# Recognizing a Cold Shock Domain with an Antibody Fv

A surface that mixes aromatic rings with charged side chains poses a double problem: a binder must cover the nonpolar parts while leaving each charge with either water or a partner. The target here, a cold shock domain-containing protein from a Chloroflexota bacterium, presents such a surface to an antibody Fv. All structures and binding changes described are computational predictions, not observations.

Target sequence: MLDSGRSQPGQGTPRKRSSAGDNFAKELATDVAQNGTIKRLVMDRGFGFLSGEDGKEYFFHRSSVEGSFEGLQEGQKVSFDVEASAPKGPRASRVRVA

Starting Fv: VH: QVQLQESGPGLVKPSETLSLTCTVSGFSVSSYSFHWVRQAPGKGLEWLGVIYEDGSTNYNTPFTSRLTISVDTSKNQFSLKLSSVTAADTAVYYCARDGTFELAHWGQGTLVTVSS VL: EIVLTQSPDFQSVTPKEKVTITCRASQSVEDILHWYQQKPDQSPKLLIKHAFFLESGIPSRFSGSGSGTDFTLTINSLEAEDAATYYCQQSNDDIWTFGQGTKLEIK

Residues are numbered sequentially along each chain, not by an antibody scheme. The target's strands carry F47, F49, Y58 and F59 alongside R40, V42, K56 and E57. Its R45 lies in a helix, and A86 through R91 in a loop. Each round mutates the incumbent, the best design so far.

## 1. Light-chain K49->E

The K49->E change is predicted to hurt binding severely. This framework lysine forms a salt bridge with target E57, and with glutamate the Fv has no reliable pose. Repulsion between the two carboxylates is a likely cause. The starting design remains the incumbent.

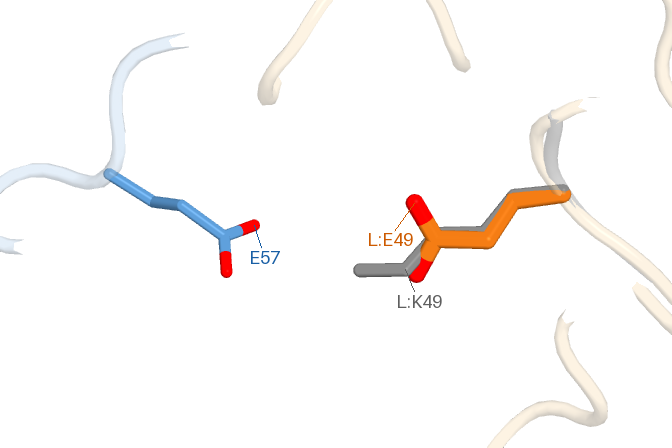
Light-chain K49->E beside target E57, with the variant overlaid on the earlier pose, the old side chain gray, the new one orange and the target blue. The close-ups each come from a single predicted structure, whose polar contacts are dashed; the text counts only contacts that most of the models share.

## 2. Light-chain I32->F

In the model, I32->F makes the Fv bind better. The CDR-L1 isoleucine only grazes target F59 and R91, whereas phenylalanine packs against both. The larger ring probably fills a gap, and its flat face suits both aromatic and guanidinium neighbors. This variant becomes the incumbent.

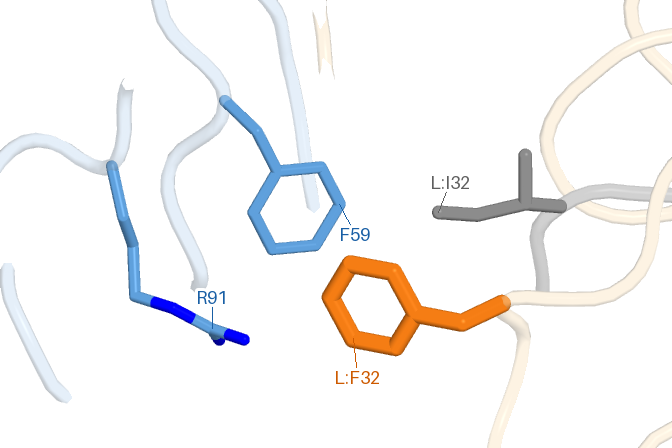
Light-chain I32->F with target F59 and R91.

## 3. Light-chain F32->G

F32->G reads as a loss for predicted binding. Glycine keeps no steady contact with the target, and the pose shifts. This supports the idea that packing on target F59 and R91 is useful, and phenylalanine stays.

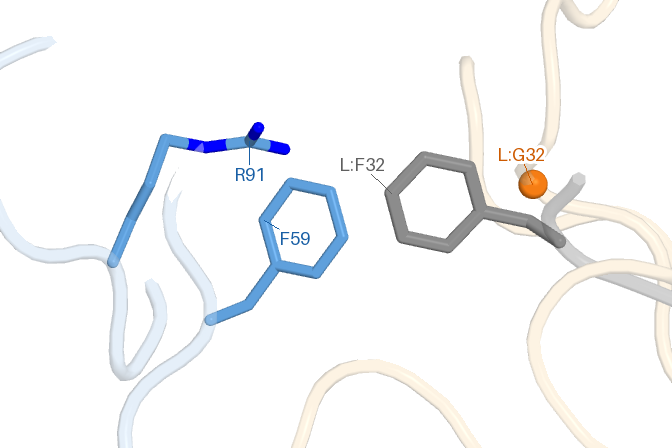
Light-chain F32->G with target F59 and R91.

## 4. Light-chain D94->W

For D94->W, predicted binding is down. The CDR-L3 aspartate rests on target P87, and tryptophan reaches A86 as well. The wider contact does not explain the decline, and aspartate is retained.

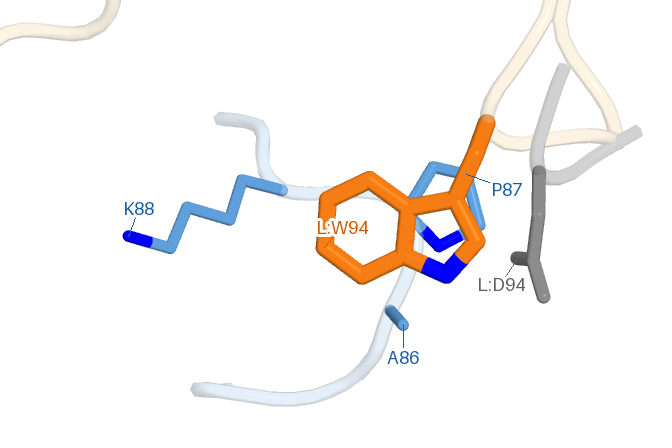
Light-chain D94->W with target A86, P87 and K88.

## 5. Heavy-chain Y52->K / light-chain F32->W

The Y52->K/F32->W change is expected to hurt binding greatly. In the incumbent, the CDR-H2 tyrosine lies against target K88 and the light-chain phenylalanine against target F59 and R91. The variant cannot be placed with confidence. Lysine may repel K88, or tryptophan may be too bulky, but the two effects cannot be separated. Neither mutation is kept.

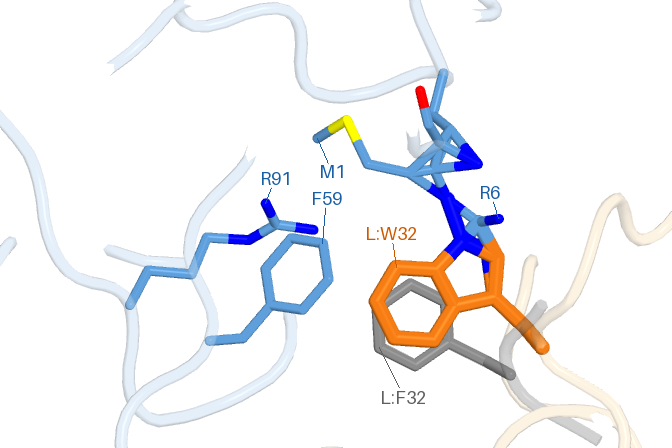
Light-chain F32->W with target M1, R6, F59 and R91.

## 6. Heavy-chain E53->K

By prediction, E53->K makes the Fv bind far worse. The CDR-H2 glutamate pairs with target K56, and reversing its charge leaves no dependable pose, plausibly because an attraction becomes a repulsion. The incumbent stands.

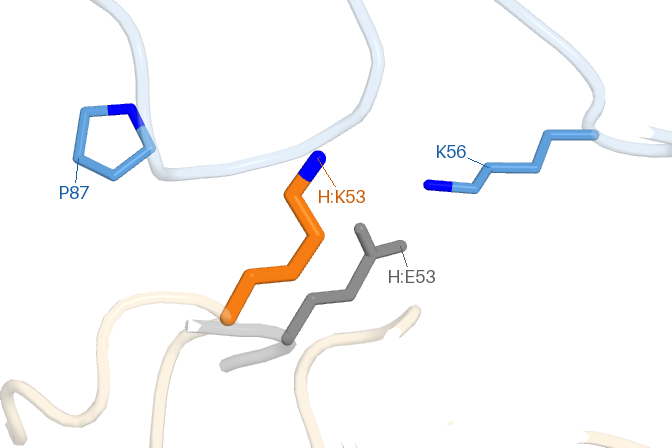
Heavy-chain E53->K with target K56 and P87.

## 7. Light-chain F53->L/N92->I

F53->L/N92->I amounts to a gain for modelled binding. In CDR-L2, phenylalanine covers target R40, V42, F47 and F49, while leucine keeps R40 and F49. In CDR-L3, position 92 merely brushes target P87 before and after.

Elsewhere, heavy-chain F101 leaves target K88, light-chain F32 leaves target R91, and the bridge from light-chain K49 to target E57 opens, so that bridge appears dispensable. These losses do not explain the gain, and neither mutation can be credited alone. Both enter the incumbent.

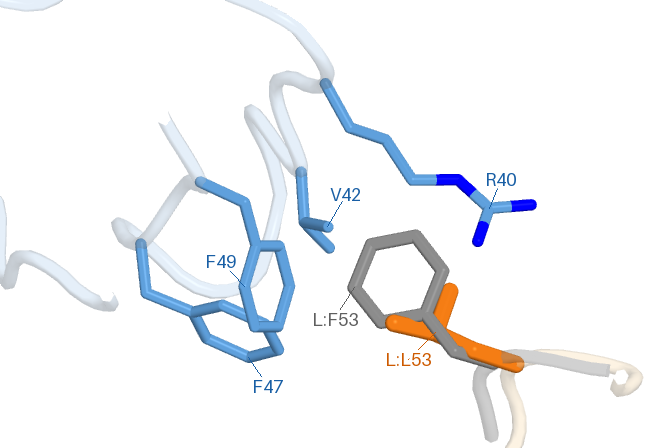
Light-chain F53->L with target R40, V42, F47 and F49.

## 8. Heavy-chain Y32->T/D54->N

With Y32->T/D54->N, computed binding is sharply down. The CDR-H1 tyrosine packs against target K56, and the CDR-H2 aspartate forms a salt bridge with target K88. Neither replacement holds a steady contact, and light-chain D94 also loses target P87. Either mutation could be responsible, and both are dropped.

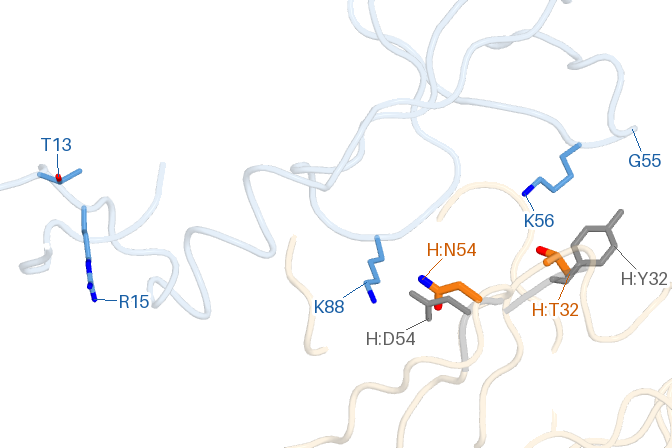
Heavy-chain Y32->T/D54->N with target T13, R15, G55, K56 and K88.

## 9. Light-chain D31->G

The D31->G change hurts predicted binding. This CDR-L1 aspartate pairs with target R45 and lies against F47, and glycine does neither. Light-chain K49 regains target E57 and light-chain F52 regains target F47, but these apparently do not compensate. Aspartate stays.

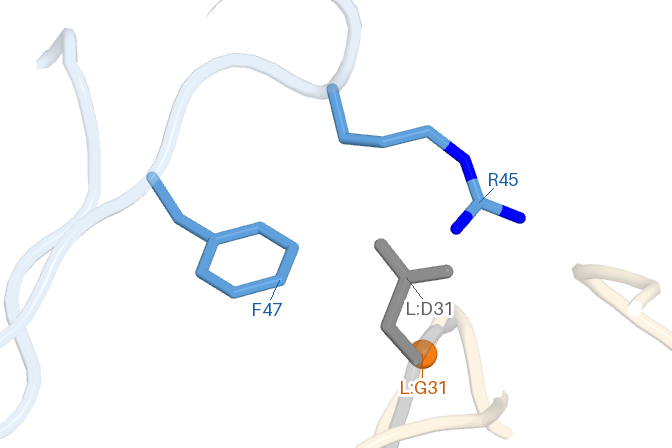
Light-chain D31->G with target R45 and F47.

## 10. Heavy-chain T100->N

T100->N is predicted to make the Fv bind far worse. The CDR-H3 threonine nestles among target F49, Y58 and P90. Asparagine gives up Y58 and hydrogen-bonds to the backbone of target E57 and P90, while heavy-chain F101 trades target F59 for K88. The new bonds may not repay the lost aromatic packing and the cost of stripping water from an amide. The incumbent is unchanged.

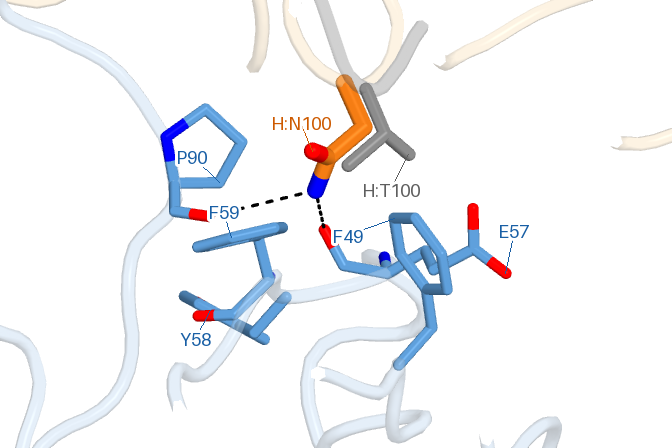
Heavy-chain T100->N with target F49, E57, Y58, F59 and P90.

## 11. Light-chain F52->I

F52->I counts as a gain for predicted binding. The CDR-L2 phenylalanine touches target V42 and R45, while isoleucine keeps only R45. The pose shifts, and light-chain L53 takes over the contact with V42. The smaller side chain may let the loop settle more comfortably. This variant is the new incumbent.

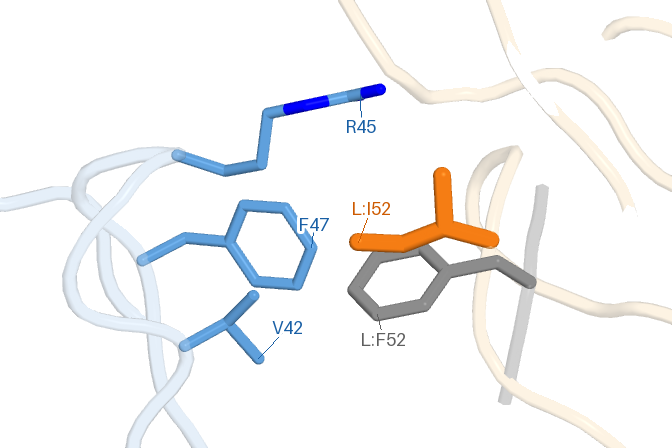
Light-chain F52->I with target V42, R45 and F47.

## 12. Heavy-chain D54->H

For D54->H, modelled binding is down. The salt bridge to target K88 gives way to packing against P87. In the shifted pose, heavy-chain S56 loses its hydrogen bond to K88, and light-chain D94 leaves P87. As round 8 also suggests, the negative charge probably helps anchor this target loop. Aspartate is retained.

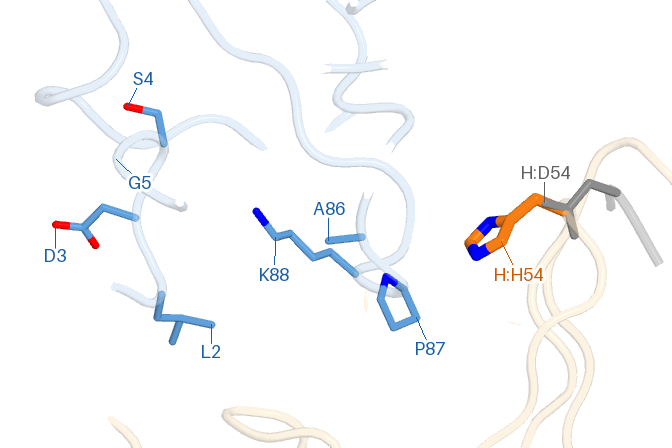
Heavy-chain D54->H with target L2 through G5 and A86 through K88.

## 13. Heavy-chain T100->H

The T100->H change is predicted to hurt binding badly. In this incumbent, threonine contacts target F49, E57, Y58 and P90. Histidine adds hydrogen bonds to E57 but loses Y58 and P90, and the pose moves. Like asparagine, it seems too large or too polar for a niche that fits threonine, which stays.

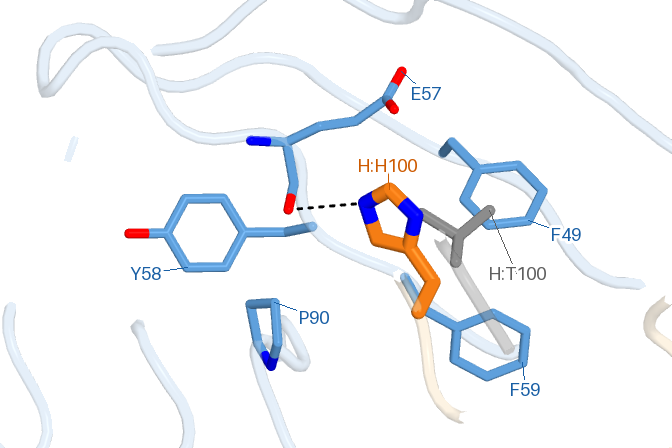
Heavy-chain T100->H with target F49, E57, Y58, F59 and P90.

## 14. Light-chain I92->S

With I92->S, the Fv is expected to bind about as before. Both residues only skim target P87, although the pose shifts and heavy-chain T100 picks up target F59. This tolerance suggests that light-chain F53->L mattered more in round 7, though it is never tested alone. The incumbent keeps isoleucine.

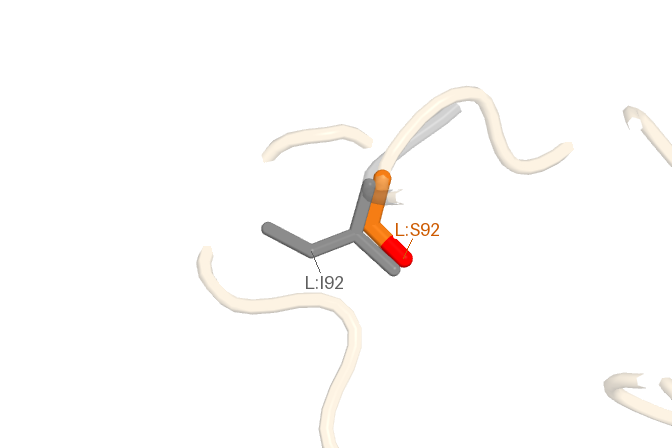
Light-chain I92->S, with no target residue near enough to draw.

## 15. Light-chain D31->Q/L53->W

D31->Q/L53->W is a large loss for computed binding. Glutamine still touches target F47 but forfeits the salt bridge to R45. Tryptophan keeps target R40 and F49 but not V42. As the pose shifts, heavy-chain F101 loses target F59, while heavy-chain T100 gains it and swaps packing on target E57 for a backbone hydrogen bond. Lost charge and added bulk may both contribute, and neither mutation is carried forward.

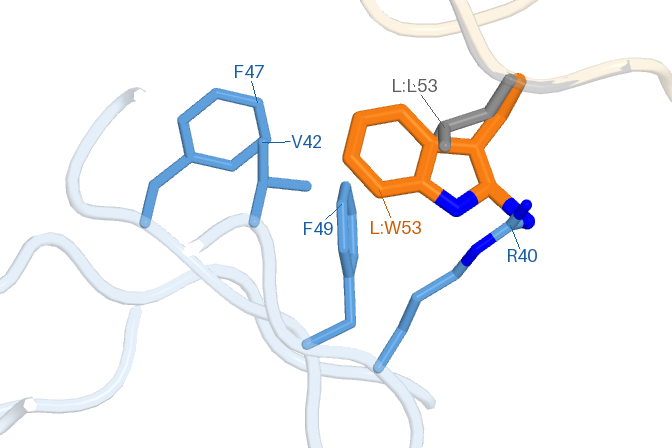
Light-chain L53->W with target R40, V42, F47 and F49, with the old binder overlaid on the new pose.

## 16. Heavy-chain Y52->R

For Y52->R, predicted binding is essentially flat. Arginine lies along target K88, as tyrosine does. Light-chain D94 gains a hydrogen bond to the K88 backbone, and heavy-chain T100 exchanges target E57 and P90 for F59. A positive charge thus seems tolerable here, which weakens simple repulsion as an account of round 5. The incumbent stands.

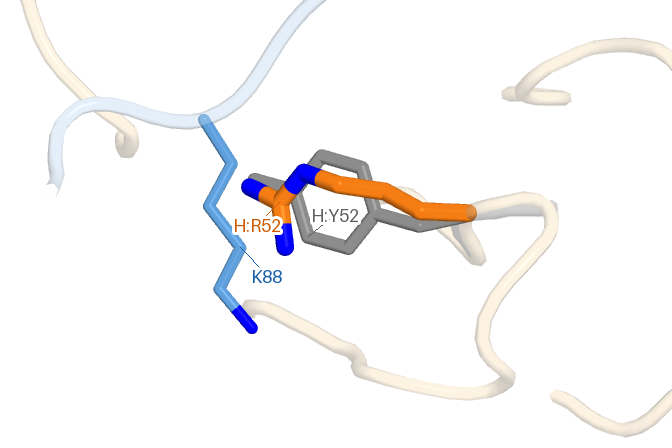
Heavy-chain Y52->R with target K88.

## What the target asks of a binder

The best design is that of round 11, carrying light-chain I32->F/F52->I/F53->L/N92->I. It is predicted to bind far better than the start, and its interface is modelled with confidence.

Final Fv: VH: QVQLQESGPGLVKPSETLSLTCTVSGFSVSSYSFHWVRQAPGKGLEWLGVIYEDGSTNYNTPFTSRLTISVDTSKNQFSLKLSSVTAADTAVYYCARDGTFELAHWGQGTLVTVSS VL: EIVLTQSPDFQSVTPKEKVTITCRASQSVEDFLHWYQQKPDQSPKLLIKHAILLESGIPSRFSGSGSGTDFTLTINSLEAEDAATYYCQQSIDDIWTFGQGTKLEIK

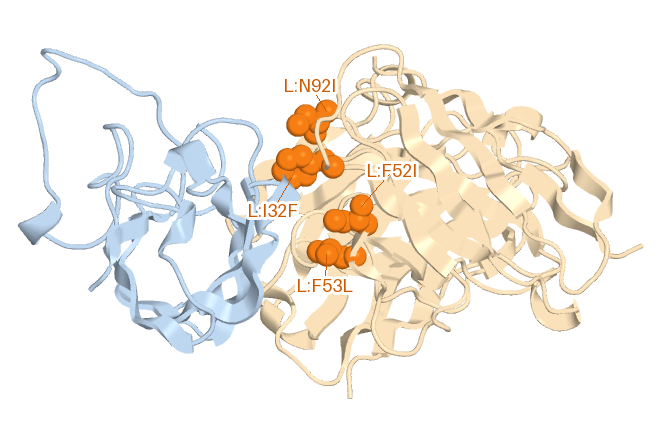
The final complex, with the target pale blue, the binder pale orange and the side chains that differ from the start as orange spheres.

The predictions favor acidic partners for the target's basic residues: light-chain D31 for R45, heavy-chain E53 for K56, and heavy-chain D54, assisted by S56, for K88. Over the target's aromatic face, they favor phenylalanine at light-chain 32 and a compact threonine at heavy-chain 100. Light-chain H50 and heavy-chain F101 also cover this face, though neither is varied. At light-chain 52 and 53, medium-sized aliphatic side chains appear preferable to rings, while light-chain 92 and heavy-chain 52 allow some latitude.

The predictions disfavor removing or reversing those acidic charges, placing glutamate at light-chain 49 or tryptophan at light-chain 94, and trading the packing of heavy-chain T100 for hydrogen bonds. On this surface, matched charge and fit are better guides to predicted binding than added contacts.